# Fitting a minibinder to a helical face of a DUF3572 protein

How can a small protein cover a patch of leucines, valine and isoleucine when charged and polar side chains sit right beside them? Nonpolar surface benefits from being hidden from water, whereas a buried charge needs a partner. That is the problem posed by this largely helical site on a DUF3572 domain-containing protein from Pseudomonadota.

The target sequence: MKSEQAETIALQALSFLVRDDKLLSHFLMTTGLTPQELKKRIREPDLLGGVLDAILSNDTILLDFCNATSLSPETIVMARRALPGGFTIE

The starting minibinder, 86 residues long: SKEEEIERLLREMRRYARKARRAVRRGEPSEAPRIAAILAGRLIKLRPFDPEFAAFLMTQVIEAKFGLPMSPEALADEAEDEDDDN

Structure prediction before any mutation:
Amino acid sequence: MKSEQAETIALQALSFLVRDDKLLSHFLMTTGLTPQELKKRIREPDLLGGVLDAILSNDTILLDFCNATSLSPETIVMARRALPGGFTIE
Amino acid sequence: SKEEEIERLLREMRRYARKARRAVRRGEPSEAPRIAAILAGRLIKLRPFDPEFAAFLMTQVIEAKFGLPMSPEALADEAEDEDDDN
Repeated sequence: MKSEQAETIALQALSFLVRDDKLLSHFLMTTGLTPQELKKRIREPDLLGGVLDAILSNDTILLDFCNATSLSPETIVMARRALPGGFTIE
Repeated sequence: SKEEEIERLLREMRRYARKARRAVRRGEPSEAPRIAAILAGRLIKLRPFDPEFAAFLMTQVIEAKFGLPMSPEALADEAEDEDDDN
């Protein structure tokens, strides 16, 4: 998967989180990001990888996102691997 | 064509971003999050997608949702649209 495609999918995932106040609040709390930091770092591949980690961390969230985008869970995993930290999260 | 469809979607997305910024400036706190949610919903379905443009739009969504100061890029985008006579 090309990095530009993976970055786009991560931004789609962020827009999905933003539409749900509970998901967005959880993402900010677990990452320690403020809204200002999120805004400034929105283009950073490390941040974008973290967004996909939030989606992948819960099967219900992942399935809801996949349904909203018509992407497969496998495509989301491939996008995560194309971004920094994909092999070193564990 | 695919390129024409993408360009049309990008213009629509810019219009939503400008609406969100205007709602914030007018002091309409319930309108800015509503418009931001519409913009975010459009981003979820946009394909294929330019990551730079997506990031620009997400910045607008975050600014509107959290009431943050408008970025210099948003100010430039608003000025360019007003200079384009329809």

All structures and outcomes here are computed predictions, and none has been checked by experiment. Each round mutates the parent sequence, meaning the best design so far, and is compared with it. Mutations are always in the binder.

## M58→R

Can arginine stand in for a methionine in helix 3? M58→R is predicted to be severely damaging. Binder M58 lies against target L11, L14, S15, V18 and I42, and with arginine the binder can no longer be placed reliably. The likely cause is a charge forced into a mostly nonpolar hollow.

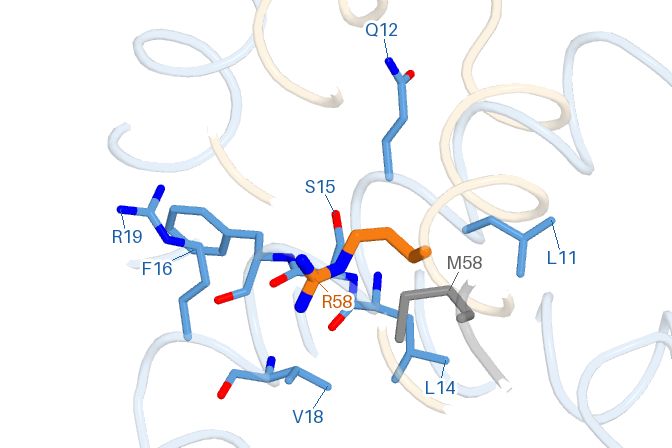
M58→R laid onto the parent's pose near target L11, L14 and V18, with the old side chain gray, the new one orange and target residues blue. Dashes in these pictures mark polar contacts in a single prediction; the description keeps to bonds found in a majority of the models.

## L43→A/R47→Q

What happens when two side chains around the end of helix 2 get shorter? The modelled interaction gets weaker with L43→A/R47→Q. Binder position 43 loses its backbone hydrogen bond to target Q12 and most of its contact with S15. Position 47 trades a hydrogen bond to the backbone of target T69 for packing against T8, L11 and Q12. Either mutation could be responsible.

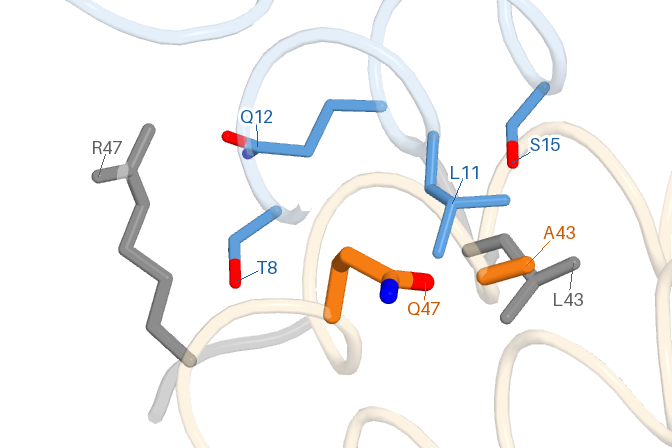
L43→A/R47→Q near target T8, L11, Q12 and S15, with the old binder laid onto the new pose.

## A55→Q

How does glutamine fare in place of a helix 3 alanine? A55→Q is computed to be unfavorable. The glutamine keeps alanine's contact with target R43 and also reaches L11, but binder K45 and L46 lose hydrogen bonds to target A68 and Q12. The added bulk may nudge the binder out of position.

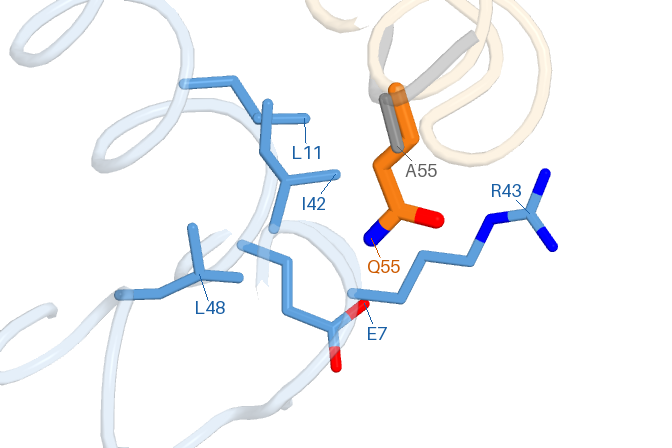
A55→Q beside target E7, L11, I42 and R43.

## I44→Q/L68→H

Suppose two aliphatic residues become polar: what follows? I44→Q/L68→H weakens the modelled interaction. Binder Q44 gains a hydrogen bond to target R19 but gives up isoleucine's contacts with Q12 and A68. Binder H68 lets go of target P35, Q36 and K39, where leucine rests. Lost packing at either position is a plausible cause.

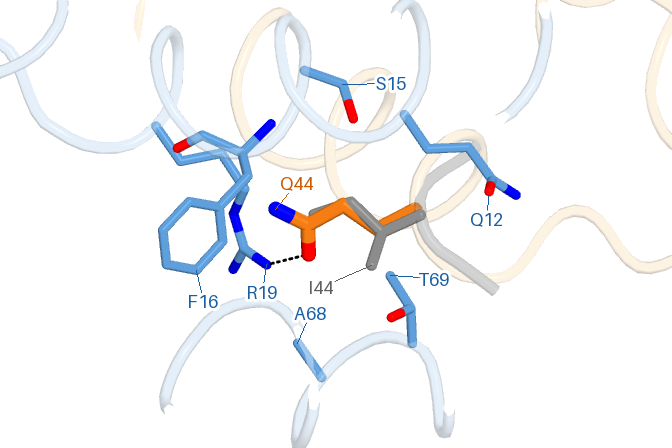
I44→Q among target Q12, S15, F16, R19 and A68.

## E31→D

Does shortening an acid by one methylene matter? E31→D is predicted to be advantageous, and it enters the parent sequence. Neither side chain at this helix 2 position touches the target steadily, and binder K45 loses its hydrogen bond to the backbone of target A68. The contacts do not explain the gain.

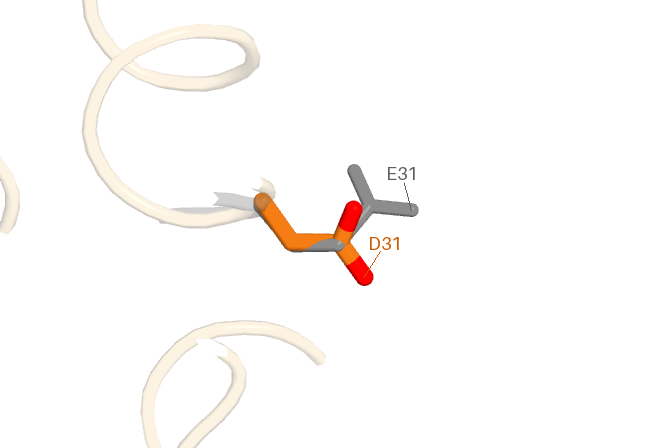
E31→D, with no target residue near enough to draw.

## I44→E/K45→F

What about an acid and an aromatic ring side by side in helix 2? The prediction for I44→E/K45→F is unfavorable. Binder E44 hydrogen-bonds to target S15 but abandons isoleucine's packing against F16 and A68. Binder F45 finds no lasting partner, where lysine grazes target Q12 and A68. The lost nonpolar contact may matter, though the mutations are not separated.

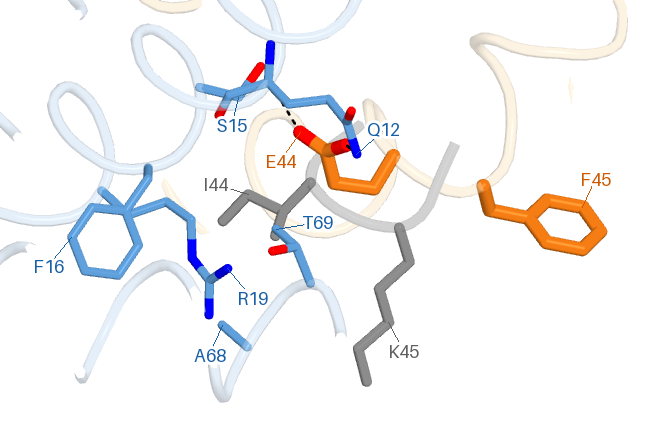
I44→E/K45→F facing target Q12, S15, F16 and A68.

## K19→R

Is one base as good as another in helix 1? K19→R is predicted to be tolerated, with no clear gain, so the parent sequence keeps its lysine. Neither residue makes steady contact with the target, and the charge is preserved.

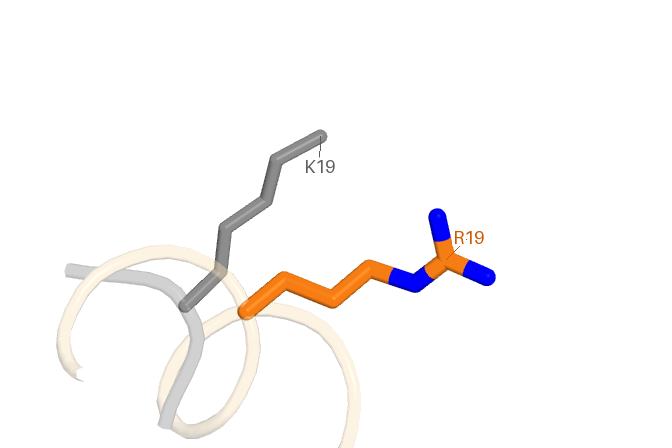
K19→R, with no target residue within drawing range.

## R47→S

What if a loop arginine shrinks to serine? R47→S leaves the modelled interaction about the same and is not retained. The hydrogen bond to the backbone of target T69 disappears, and serine only brushes T8, Q12 and S15. Binder A40 and L43 lose backbone hydrogen bonds too, while A40 and P48 gain packing against target V18 and Q12, perhaps in compensation.

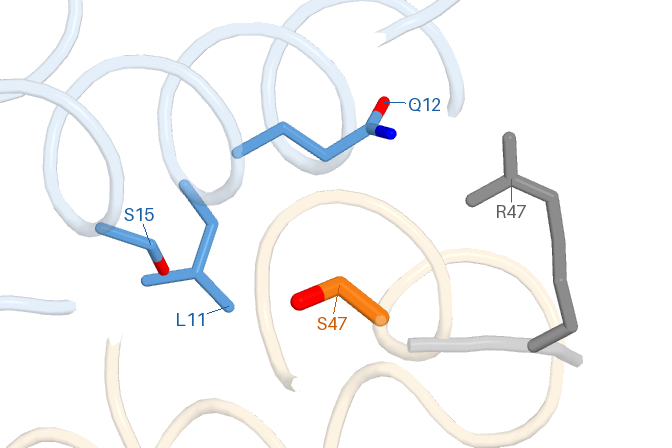
R47→S near target L11, Q12 and S15, with the old binder laid onto the new pose.

## I44→T

Can threonine, also branched at its beta carbon, replace isoleucine? I44→T is predicted to be damaging. It keeps the backbone hydrogen bond to target Q12 and the contact with A68, and adds a hydrogen bond to S15, but no longer packs against F16. This single mutation suggests a preference for a larger nonpolar side chain, consistent with the glutamine and glutamate rounds.

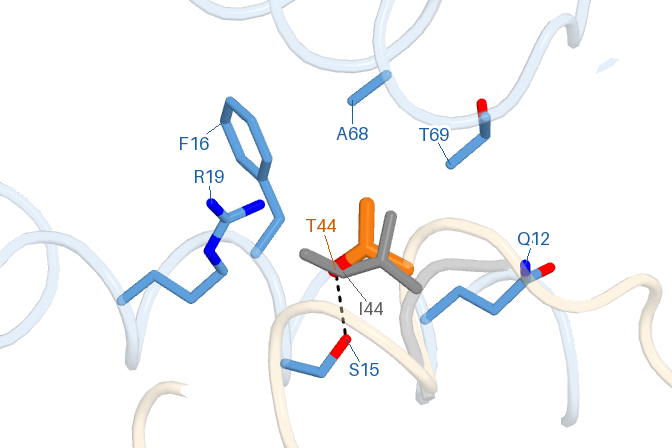
I44→T beside target Q12, S15, F16 and A68.

## R47→Q/P51→V

How do a loop glutamine and a valine at the start of helix 3 work together? R47→Q/P51→V is computed to be unfavorable. Binder Q47 loses arginine's bond to target T69, while V51 extends proline's contact with target E4 to E7 and R43. Binder A54 comes away from target L11, so the added contacts may come at the expense of the fit nearby. Neither mutation can be singled out.

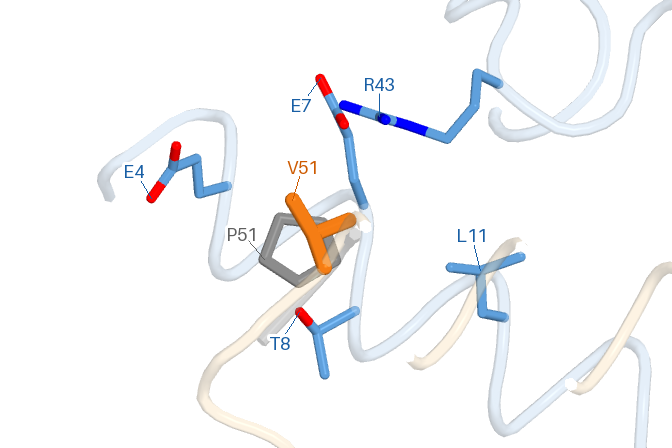
P51→V near target E4, E7 and R43.

## P51→R

What does a positive charge do at that same proline position? With P51→R, the modelled interaction gets weaker. Arginine exchanges proline's packing against target E4 for a salt bridge with E7, and binder A40 and L43 lose backbone hydrogen bonds to target S15 and Q12. Those bonds also vanish with the tolerated R47→S, so their loss is an incomplete explanation.

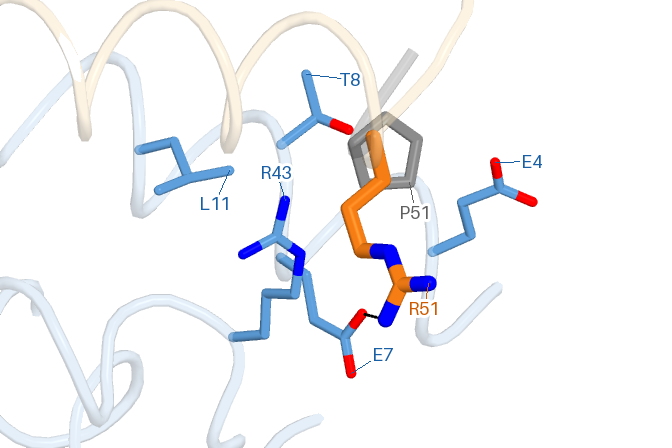
P51→R beside target E4, E7 and T8.

## E12→L/I35→T

What comes of removing a charge from helix 1 and adding a hydroxyl to helix 2? The modelled interaction gets much stronger with E12→L/I35→T, and both mutations join E31→D in the parent sequence.

Neither position holds a steady target contact before or after. Yet helix 2 now meets the target differently: binder R34 and I38 settle against target R19, and binder A37 against target V18, while binder A40 leaves target S15 and R19. An indirect effect on how the helices sit is plausible, but its source could be either mutation or both.

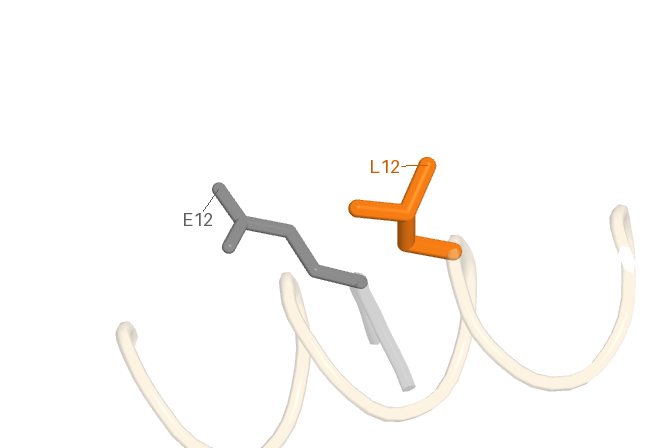
E12→L, with the old binder laid onto the new pose and no target residue close enough to show.

## R42→E/A55→R

How does the design respond to a charge reversal in helix 2 and a new arginine in helix 3? R42→E/A55→R is computed to be strongly unfavorable. Binder position 42 has no stable target contact either way. Where alanine simply touches target R43, binder R55 also reaches target L11 and I42 and pairs with E7, while binder E52 loses its salt bridge to target R43. Crowding at position 55 would fit A55→Q too, although R42→E may contribute.

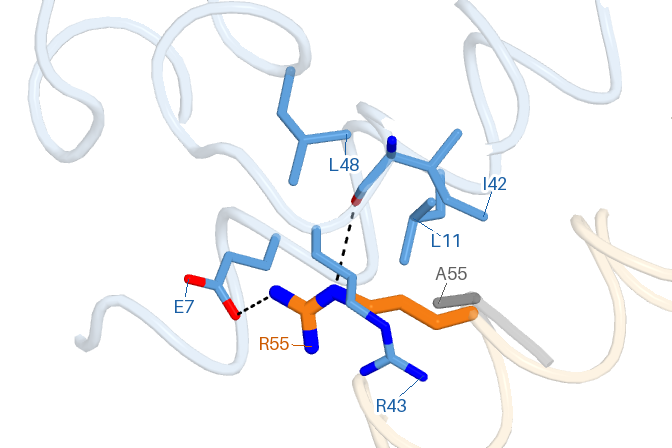
A55→R among target E7, L11, I42 and R43.

## A37→D

Would aspartate suit this alanine position in helix 2? A37→D is predicted to be highly damaging. Alanine nestles against target V18 and R19. Aspartate forms a salt bridge with that arginine but loses the valine, and binder R34 and I38 lose their packing against target R19. The ion pair apparently cannot repay the disruption of a close fit.

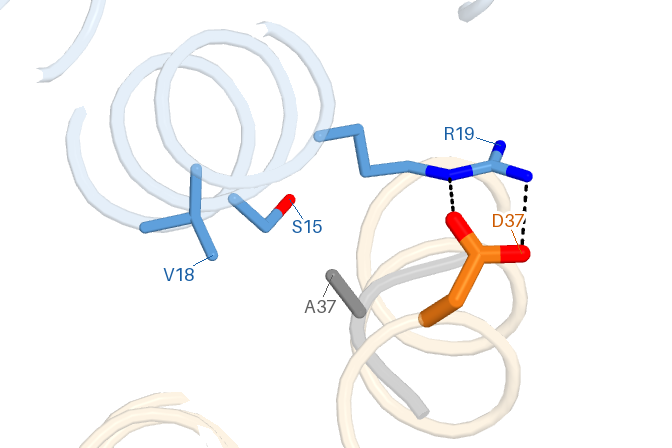
A37→D facing target S15, V18 and R19.

## I38→R/P51→T

What of an arginine in helix 2 combined with threonine for the proline? I38→R/P51→T is computed to be roughly neutral, and the parent sequence stands. Binder R38 still lies against target R19, now bringing like charges together, while T51 gives up target E4 and hydrogen-bonds to E7. The effects could be small, or they could cancel.

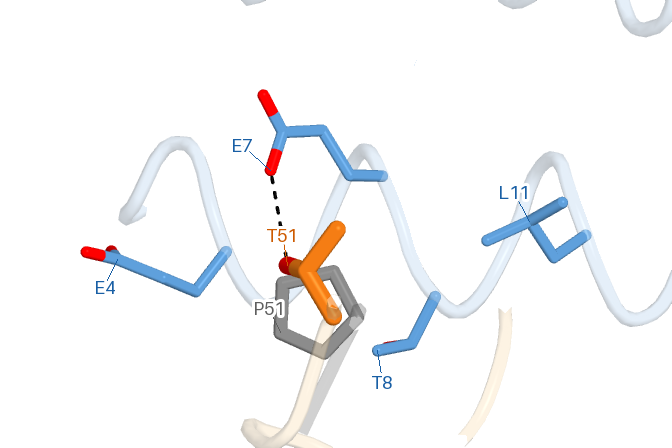
P51→T near target E4, E7, T8 and L11.

## I38→S/I62→V

Can two isoleucines be trimmed at once? I38→S/I62→V is predicted to be tolerated, though it is not carried forward. Binder S38 keeps only a trace of the contact with target R19, whereas V62 still meets target L38 and adds K39. Neither isoleucine seems essential in this combination.

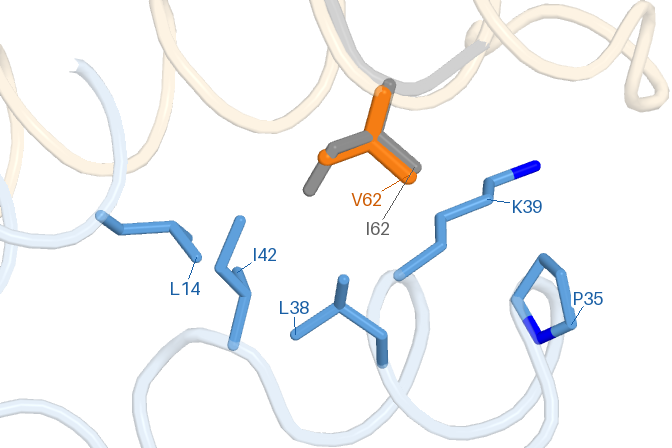
I62→V beside target L14, L38, K39 and I42.

## A54→M/S71→E

What happens with a longer side chain in helix 3 and an acid in the following loop? A54→M/S71→E makes the modelled interaction far weaker. Binder M54 adds target T8 to alanine's contact with L11, while E71 loses serine's faint contact with target K39. Binder F49 parts from target Q5, and binder D50 loses its backbone hydrogen bond to target T8. Methionine may pry that loop away, but its effect is not isolated.

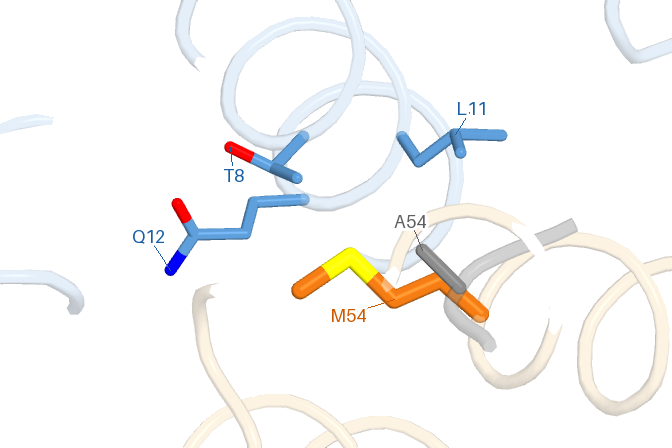
A54→M against target T8, L11 and Q12.

## F66→W

Does a larger aromatic ring in helix 3 change anything? The computed outcome of F66→W is essentially unchanged, so phenylalanine stays. Tryptophan preserves the packing against target L24 and P35 and extends to L28. There appears to be room for it, without a clear reward.

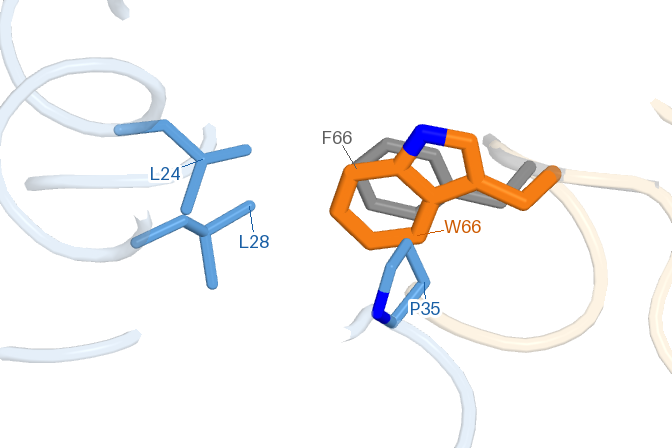
F66→W beside target L24, L28 and P35.

## What the predictions favor

The best design overall carries E12→L/E31→D/I35→T. Its modelled interaction is much stronger than that of the starting design, and its interface is predicted with confidence.

Its sequence: SKEEEIERLLRLMRRYARKARRAVRRGEPSDAPRTAAILAGRLIKLRPFDPEFAAFLMTQVIEAKFGLPMSPEALADEAEDEDDDN

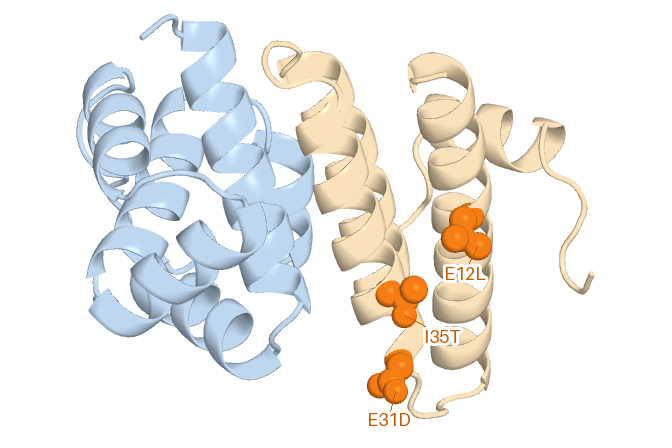
The whole final complex, with the target pale blue, the binder pale orange and the side chains of E12→L/E31→D/I35→T as orange spheres.

So what does this target want? In the models, binder helix 3 carries most of the interface. Its nonpolar M58 covers target L11, L14 and V18, and arginine there is strongly disfavored. An aliphatic residue at binder position 62 meets target L38, an aromatic one at 66 meets target L24 and P35, and binder L68 extends the packing along target P35, Q36 and K39. Around these, binder E52, E63 and K65 pair with target R43, K39 and D21, respectively.

On helix 2, the predictions favor alanine at 37 and isoleucine over the polar residues tried at 44. They also favor keeping binder position 55 small, and less certainly 54. Positions 38, 47 and 51 accept some substitutions, though arginine at 51 is disfavored.

All the retained mutations lie at positions without steady target contact, so residues behind the interface deserve attention. At the interface itself, the predictions favor preserving close nonpolar packing and avoiding bulky or charged replacements that gain a hydrogen bond or salt bridge at its expense.